# Mutating a nanobody against a Pseudomonas aeruginosa DUF4258 protein

Target, a DUF4258 domain-containing protein from Pseudomonas aeruginosa: MATLPVSIDKLTELVNAKAVKNADDILITKHCELRMDERGINRREVWTCLRRGCVCSEPTFDTDKGSWTFKFQEPAPRNIICVVVAVQFDESGEALFVLTAYEV

Starting nanobody (VHH), numbered sequentially along the chain: QVQLVESGGGSVQAGGSLRLSCAASGSISSLYLVGWFRQAPGKEREGVAALMAGSGTAYYADSVKGRFTVSLDNAKNTVYLQMNSLKPEDTALYYCAATASVAVRYMNPSDYDYWGQGTQVTVSA

In silico complex, binder last:
Amino acid sequence: MATLPVSIDKLTELVNAKAVKNADDILITKHCELRMDERGINRREVWTCLRRGCVCSEPTFDTDKGSWTFKFQEPAPRNIICVVVAVQFDESGEALFVLTAYEV
Amino acid sequence: QVQLVESGGGSVQAGGSLRLSCAASGSISSLYLVGWFRQAPGKEREGVAALMAGSGTAYYADSVKGRFTVSLDNAKNTVYLQMNSLKPEDTALYYCAATASVAVRYMNPSDYDYWGQGTQVTVSA
């Protein structure tokens, strides 16, 4: 059974920090881009959510991809979208992926 | 401000073991990562192992996986590097380093803020 290597609060801090200082290293999947087009969600909204949001679901481990998946959302009143993210932890650091986004 | 002091280096024959210690002046639990690095003469400093201070989760360079183990003793405020099955290519000056910053590359020396002075490990054939 996989164990999340950081606390939920530290996971939030990690996503916020990646969005501010390492934004070019964040991968938005093709699936996510298609969903954003379908739903009228632009990149600016996604990045703002990553910079200012927090973890809002229990992270789950995807054994096929070796990553932790969770929902990320800003607190009210800016909680208009939810972003689904995945994080991989290995010796090179944290890799962050944006899997999908939707309006709440 | 964190100060780090390494100890436990020395000379050993190939196949032998050594345990390095990294004593910290501040609480290790307030840090994000403590890492071990090494530098052989004429080479760049390279990451060996990293430990997440909060959980004890450890990461290793491929060259040392299965041979080296990093661990934390909170009571002594000390991180250890247990080095087993040592090889001549492990000969280097070993450094302890730490950062409180998240979103860093675990094996990259430029992402670590605090550094010890180093302890020499020499492995003879």

All structures and binding outcomes here were predicted by computer, and none was measured.

## Step 1: T57I+Y106L

Predicted affinity following T57I+Y106L turned out far lower than that of the starting design. The variant could not be placed on the target with confidence, so only the old contacts were available to interpret. T57, in the binder's CDR2, had rested against target P5. Y106, in CDR3, had lain across target D90, E91, G93 and E94 and hydrogen-bonded to E94.

Leucine has neither the flat ring nor the hydroxyl of tyrosine, which made it a plausible misfit for this acidic loop. T57I could also have contributed, and both mutations were dropped.

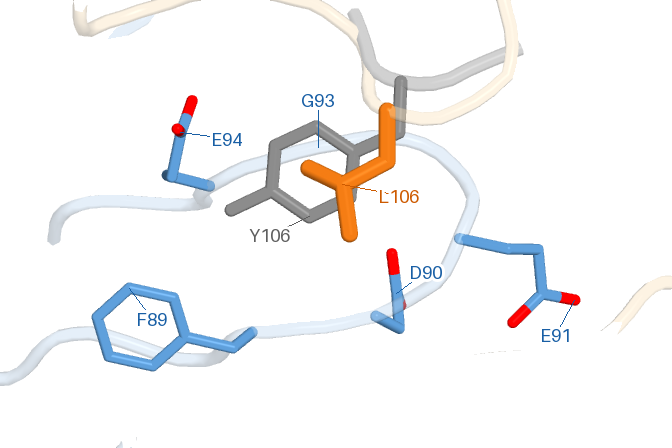
Y106L beside target F89, D90, E91, G93 and E94, with the old side chain in gray, the new one in orange and target residues in blue. Dashes in these pictures mark polar contacts in a single prediction; some don't hold up in repeat predictions, and the text doesn't count them.

## Step 2: S55N

The binder carrying S55N was predicted to underperform the best design so far, which was still the starting sequence. S55, in CDR2, had hydrogen-bonded to the backbone of target P5. The longer asparagine bonded to the backbone of T3 instead and touched T3, L4 and P5.

The neighbors shifted too. Binder M52 lost target V6, binder T57 lost P5, and binder Y32 traded K10 for V6, while the backbone of binder A100 gained a hydrogen bond to K10. The new contacts apparently did not make up for the disturbed fit around P5 and V6, so serine stayed.

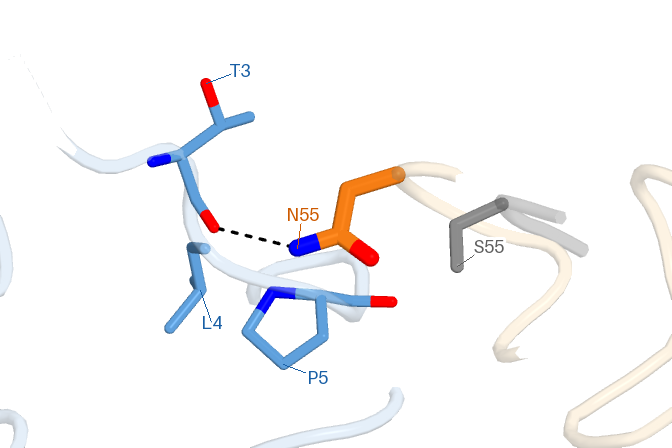
S55N with target T3, L4 and P5.

## Step 3: L33A

Following L33A, predicted binding was sharply reduced, and no reliable pose emerged. L33, in the binder's CDR1, had made no consistent contact with the target, so the contacts did not explain the result. The leucine may have supported the shape of the binding loops, a job that a lone methyl group would do poorly. It was retained.

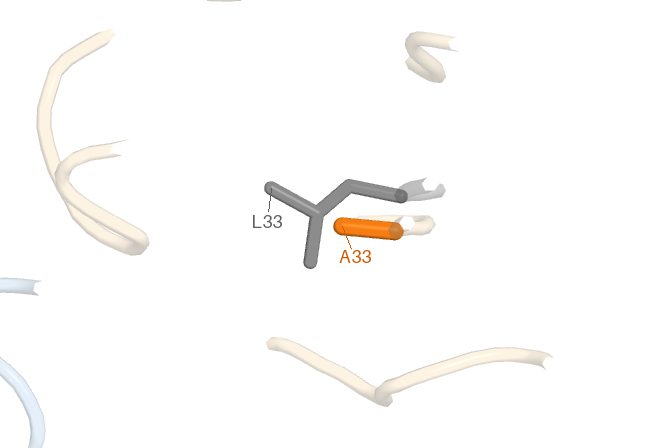
L33A, with no target residue near enough to be drawn.

## Step 4: Y32R+Y106G

The Y32R+Y106G variant showed much poorer binding in the prediction and had no dependable position on the target. Y32, in CDR1, had leaned on target K10 and hydrogen-bonded to E94, the same glutamate that binder Y106 engaged.

Arginine might have paired with E94, but it would also have brought a positive charge close to K10. Glycine removed the entire side chain that had covered the acidic loop and made the CDR3 backbone more flexible. Either change could have been costly, and neither was kept.

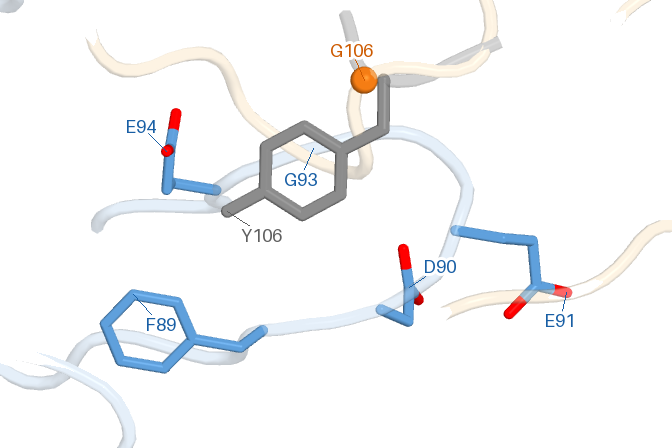
Y106G with target F89, D90, E91, G93 and E94, the variant overlaid on the earlier design's pose.

## Step 5: S55T

S55T was expected to strengthen binding. Threonine kept the hydrogen bond that serine had made to the backbone of target P5 and added packing against P5 and V6. Elsewhere in the binder, Y32 gained contact with target V6, while M52 lost P5 and A103 lost A17.

Threonine holds its hydroxyl at the same reach as serine and carries an extra methyl group. That likely suited a spot where a backbone hydrogen-bond partner lay next to two nonpolar side chains. The S55T variant became the best design so far.

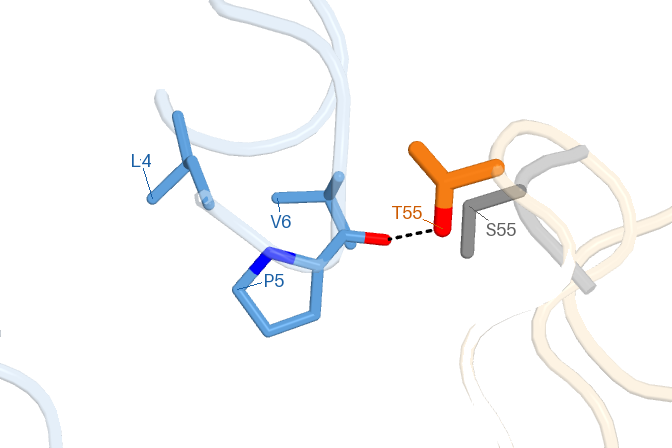
S55T with target L4, P5 and V6.

## Step 6: Y32F+M52L

Y32F+M52L was computed to be a better binder than the best design so far. Y32 had touched target V6, K10 and E94, with a hydrogen bond to E94, whereas F32 touched only K10. In CDR2, M52 had contacted target V6 and F89, and L52 settled against P5 and V6. The backbone of binder V104 also lost its hydrogen bond to E94.

The design thus improved despite giving up hydrogen bonds, which suggested that these were dispensable here. Leucine may have fitted the nonpolar patch more snugly than the flexible methionine, and phenylalanine kept a ring against the hydrocarbon stem of K10. The credit could not be divided, and both mutations were carried forward with S55T.

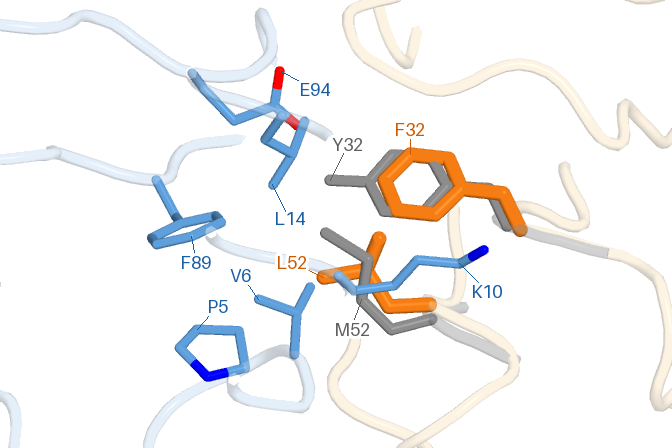
Y32F+M52L with target P5, V6, K10, L14, F89 and E94.

## Step 7: F32I+R105N

Modelled affinity following F32I+R105N came out far below that of the best design so far, and the pose was uncertain. F32 had rested on target K10, while R105, in CDR3, had only grazed target S92.

Branched isoleucine may have been unable to replace a flat ring along the lysine. Despite its slight contact, R105 might also have mattered, through loop shape or through its positive charge near an acidic stretch of the target. The pair was discarded without the cause being isolated.

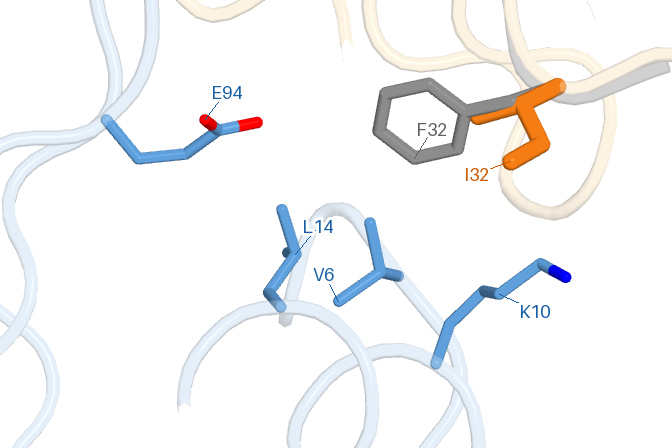
F32I with target V6, K10, L14 and E94, the variant superposed on the earlier design's pose.

## Step 8: L52F

With L52F, the binder was predicted to fall well short of the best design so far, and it found no convincing placement. L52 had packed against target P5 and V6. Phenylalanine is hydrophobic too, but its ring is larger and more rigid. Since both methionine and leucine had been accommodated, the site probably had room only for a medium-sized, more adaptable side chain. Leucine stayed.

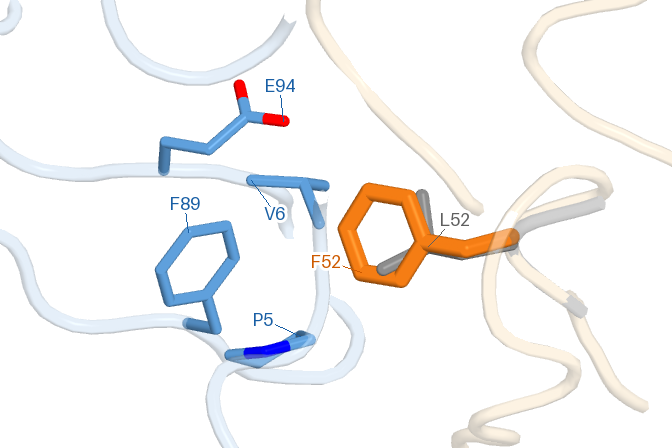
L52F with target P5, V6, F89 and E94, the variant laid over the earlier design's pose.

## Step 9: T55D+Y106E

Following T55D+Y106E, computed binding was greatly reduced, with no trustworthy arrangement of the complex. Binder T55 had supplied a hydrogen bond to the backbone of target P5 and packing on P5 and V6. Binder Y106 had by then covered the whole stretch from target D90 to E94, still hydrogen-bonded to E94.

Aspartate put a charge against a nonpolar patch and, when ionized, could not donate a hydrogen bond as threonine did. Glutamate at 106 would have faced three acidic target residues and probably been repelled. Both were plausible causes, and neither was kept.

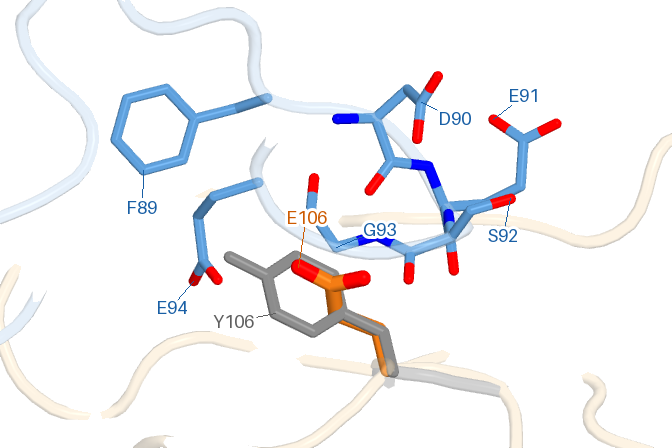
Y106E with target F89, D90, E91, S92, G93 and E94, the variant overlaid on the earlier design's pose.

## Step 10: Y59H

The Y59H variant showed far poorer predicted binding and could not be confidently positioned. Y59, in CDR2, had packed against target F89, D90 and E91. Histidine is also aromatic, but its smaller, more polar ring probably covered less of this surface and made a weaker partner for F89. Tyrosine was retained.

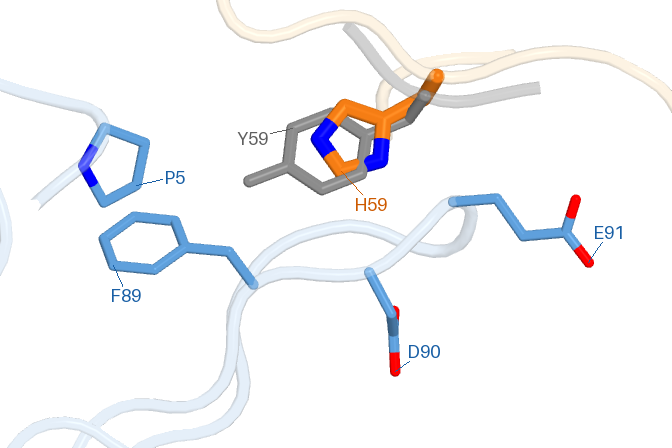
Y59H with target P5, F89, D90 and E91.

## Step 11: V102Y

V102Y was expected to weaken binding severely, and its pose was unresolved. V102, in CDR3, had nestled among K10, E13 and L14 on a target helix, while its backbone hydrogen-bonded to target K21. A tyrosine ring likely did not fit in the space that held the compact valine, and pushing the loop outward would have threatened the backbone bond as well. Valine stayed.

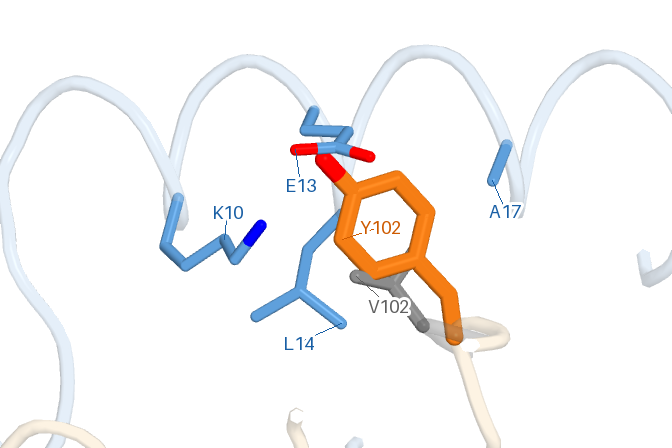
V102Y with target K10, E13, L14 and A17, the variant superposed on the earlier design's pose.

## Step 12: A103V

A103V was scored as a much worse predicted binder, again without a reliable pose. In the best design so far, the methyl group of A103, in CDR3, sat against A17 and K18 on the same target helix. Valine added only two carbons, but its branch lies right next to the backbone, where a clash is hard to avoid by rotation. Crowding was the likely explanation, and the mutation was dropped.

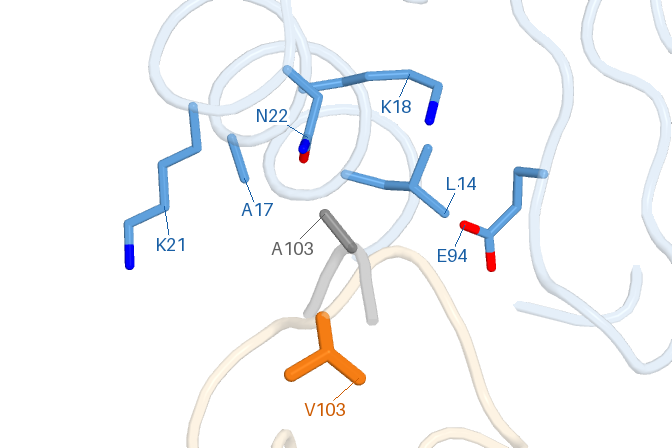
A103V with target L14, A17, K18, K21, N22 and E94.

## Step 13: A103D

Predicted affinity following A103D turned out lower than that of the best design so far. Aspartate kept contact with target K18, formed a salt bridge with it and hydrogen-bonded to N22. However, it lost the packing on A17 and brought its negative charge close to target E94. Binder V102 also lost its backbone hydrogen bond to K21.

Aspartate fared less badly than valine, perhaps because it had polar partners to turn toward. Even so, the new salt bridge apparently did not offset the nearby like charge and the disturbed seating of the loop. Alanine was retained.

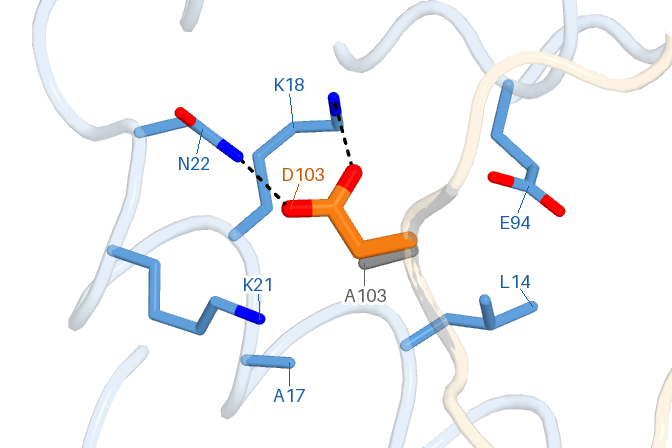
A103D with target L14, A17, K18, K21, N22 and E94.

## Step 14: T55S+R105K

The binder carrying T55S+R105K was predicted to underperform the best design so far by a wide margin. S55 kept the backbone hydrogen bond and the packing at target P5 but lost V6, as did binder L52. Where R105 had brushed target S92, K105 formed a salt bridge with target D25 and came close to the like charge of K18.

T55S reversed the mutation that had helped in step 5, so weaker packing on V6 probably explained part of the drop. Repulsion from K18 may have added to it, although R105K was not tested alone. Neither was kept.

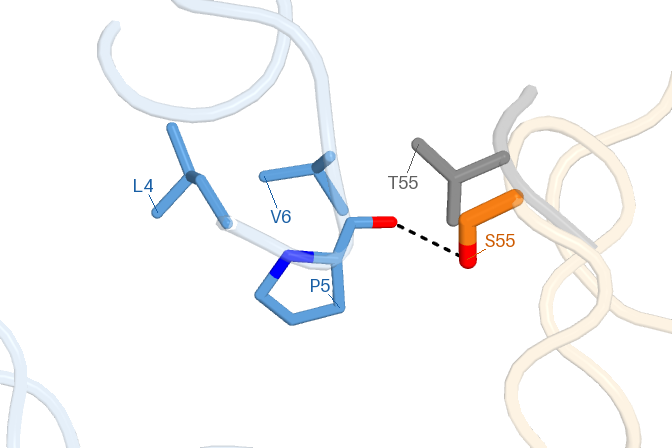
T55S with target L4, P5 and V6.

## Step 15: Y106S

Following Y106S, modelled binding fell steeply, and the binder had no well-defined place on the target. Serine kept a hydroxyl but lacked the ring that had spanned target D90 to E94, and it was probably too short to reach E94 as tyrosine had.

The earlier replacements of Y106 had each come with a second mutation. This one showed that changing Y106 alone was enough to cause a large predicted loss. Tyrosine stayed.

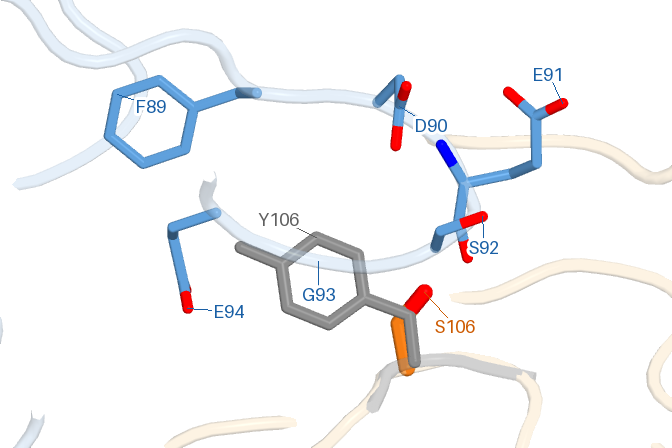
Y106S with target F89, D90, E91, S92, G93 and E94, the variant laid over the earlier design's pose.

## Step 16: A103G

The A103G variant showed poorer computed binding than the best design so far. Without the methyl group, the packing on target A17 and K18 disappeared. The glycine backbone hydrogen-bonded to target N22 and binder R105 gained a salt bridge with target D25, but binder V102 lost its backbone bond to K21, as it had with A103D.

Alanine therefore seemed the best fit of the residues tried, large enough to touch the helix and small enough to leave the loop seated. The mutation was dropped.

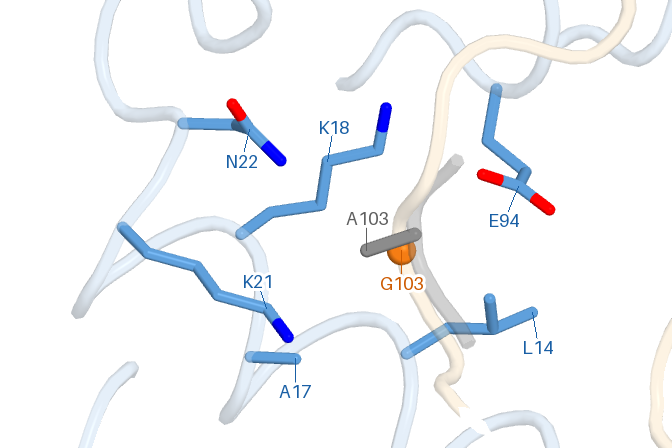
A103G with target L14, A17, K18, K21, N22 and E94.

## The final design and what the target wants

The best design overall came from step 6 and carried Y32F+M52L+S55T. It had a confidently modelled interface and was predicted to bind far better than the starting nanobody.

Final sequence: QVQLVESGGGSVQAGGSLRLSCAASGSISSLFLVGWFRQAPGKEREGVAALLAGTGTAYYADSVKGRFTVSLDNAKNTVYLQMNSLKPEDTALYYCAATASVAVRYMNPSDYDYWGQGTQVTVSA

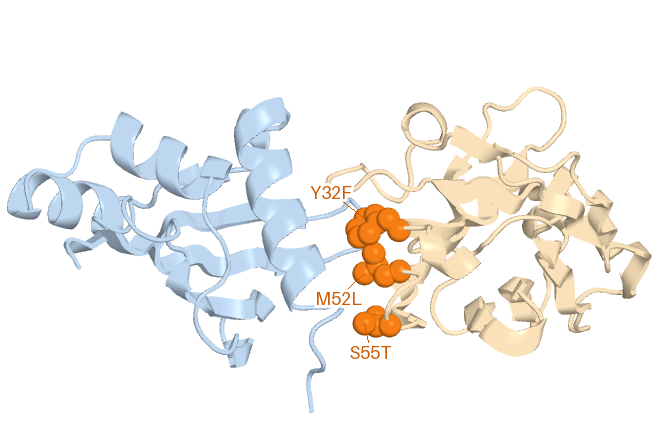
The whole final complex, with the target in pale blue, the binder in pale orange and the side chains that differ from the start as orange spheres.

At target P5 and V6, the predictions favored compact packing from CDR2. Binder T55 provided both a methyl group and a hydrogen bond to the target backbone, with L52 and T57 alongside. Asparagine at 55 and phenylalanine at 52 were disfavored. Against target K10, the best design kept an aromatic ring at binder position 32, although F32 was favored only as a pair with L52.

Along target F89 to E94, the predictions favored tyrosines at binder positions 59 and 106, with M107 also touching E91. Neither a smaller ring at 59 nor a short hydroxyl side chain at 106 could substitute. On the target helix, they favored the small nonpolar V102 and A103, with the backbone bond from V102 to target K21 intact.

The changes to avoid were added bulk against that helix, loss of either of those tyrosines, trimming binder L33 despite its lack of contacts, and probably new negative charge near the target's acidic loop. New salt bridges did not rescue variants that had lost close packing.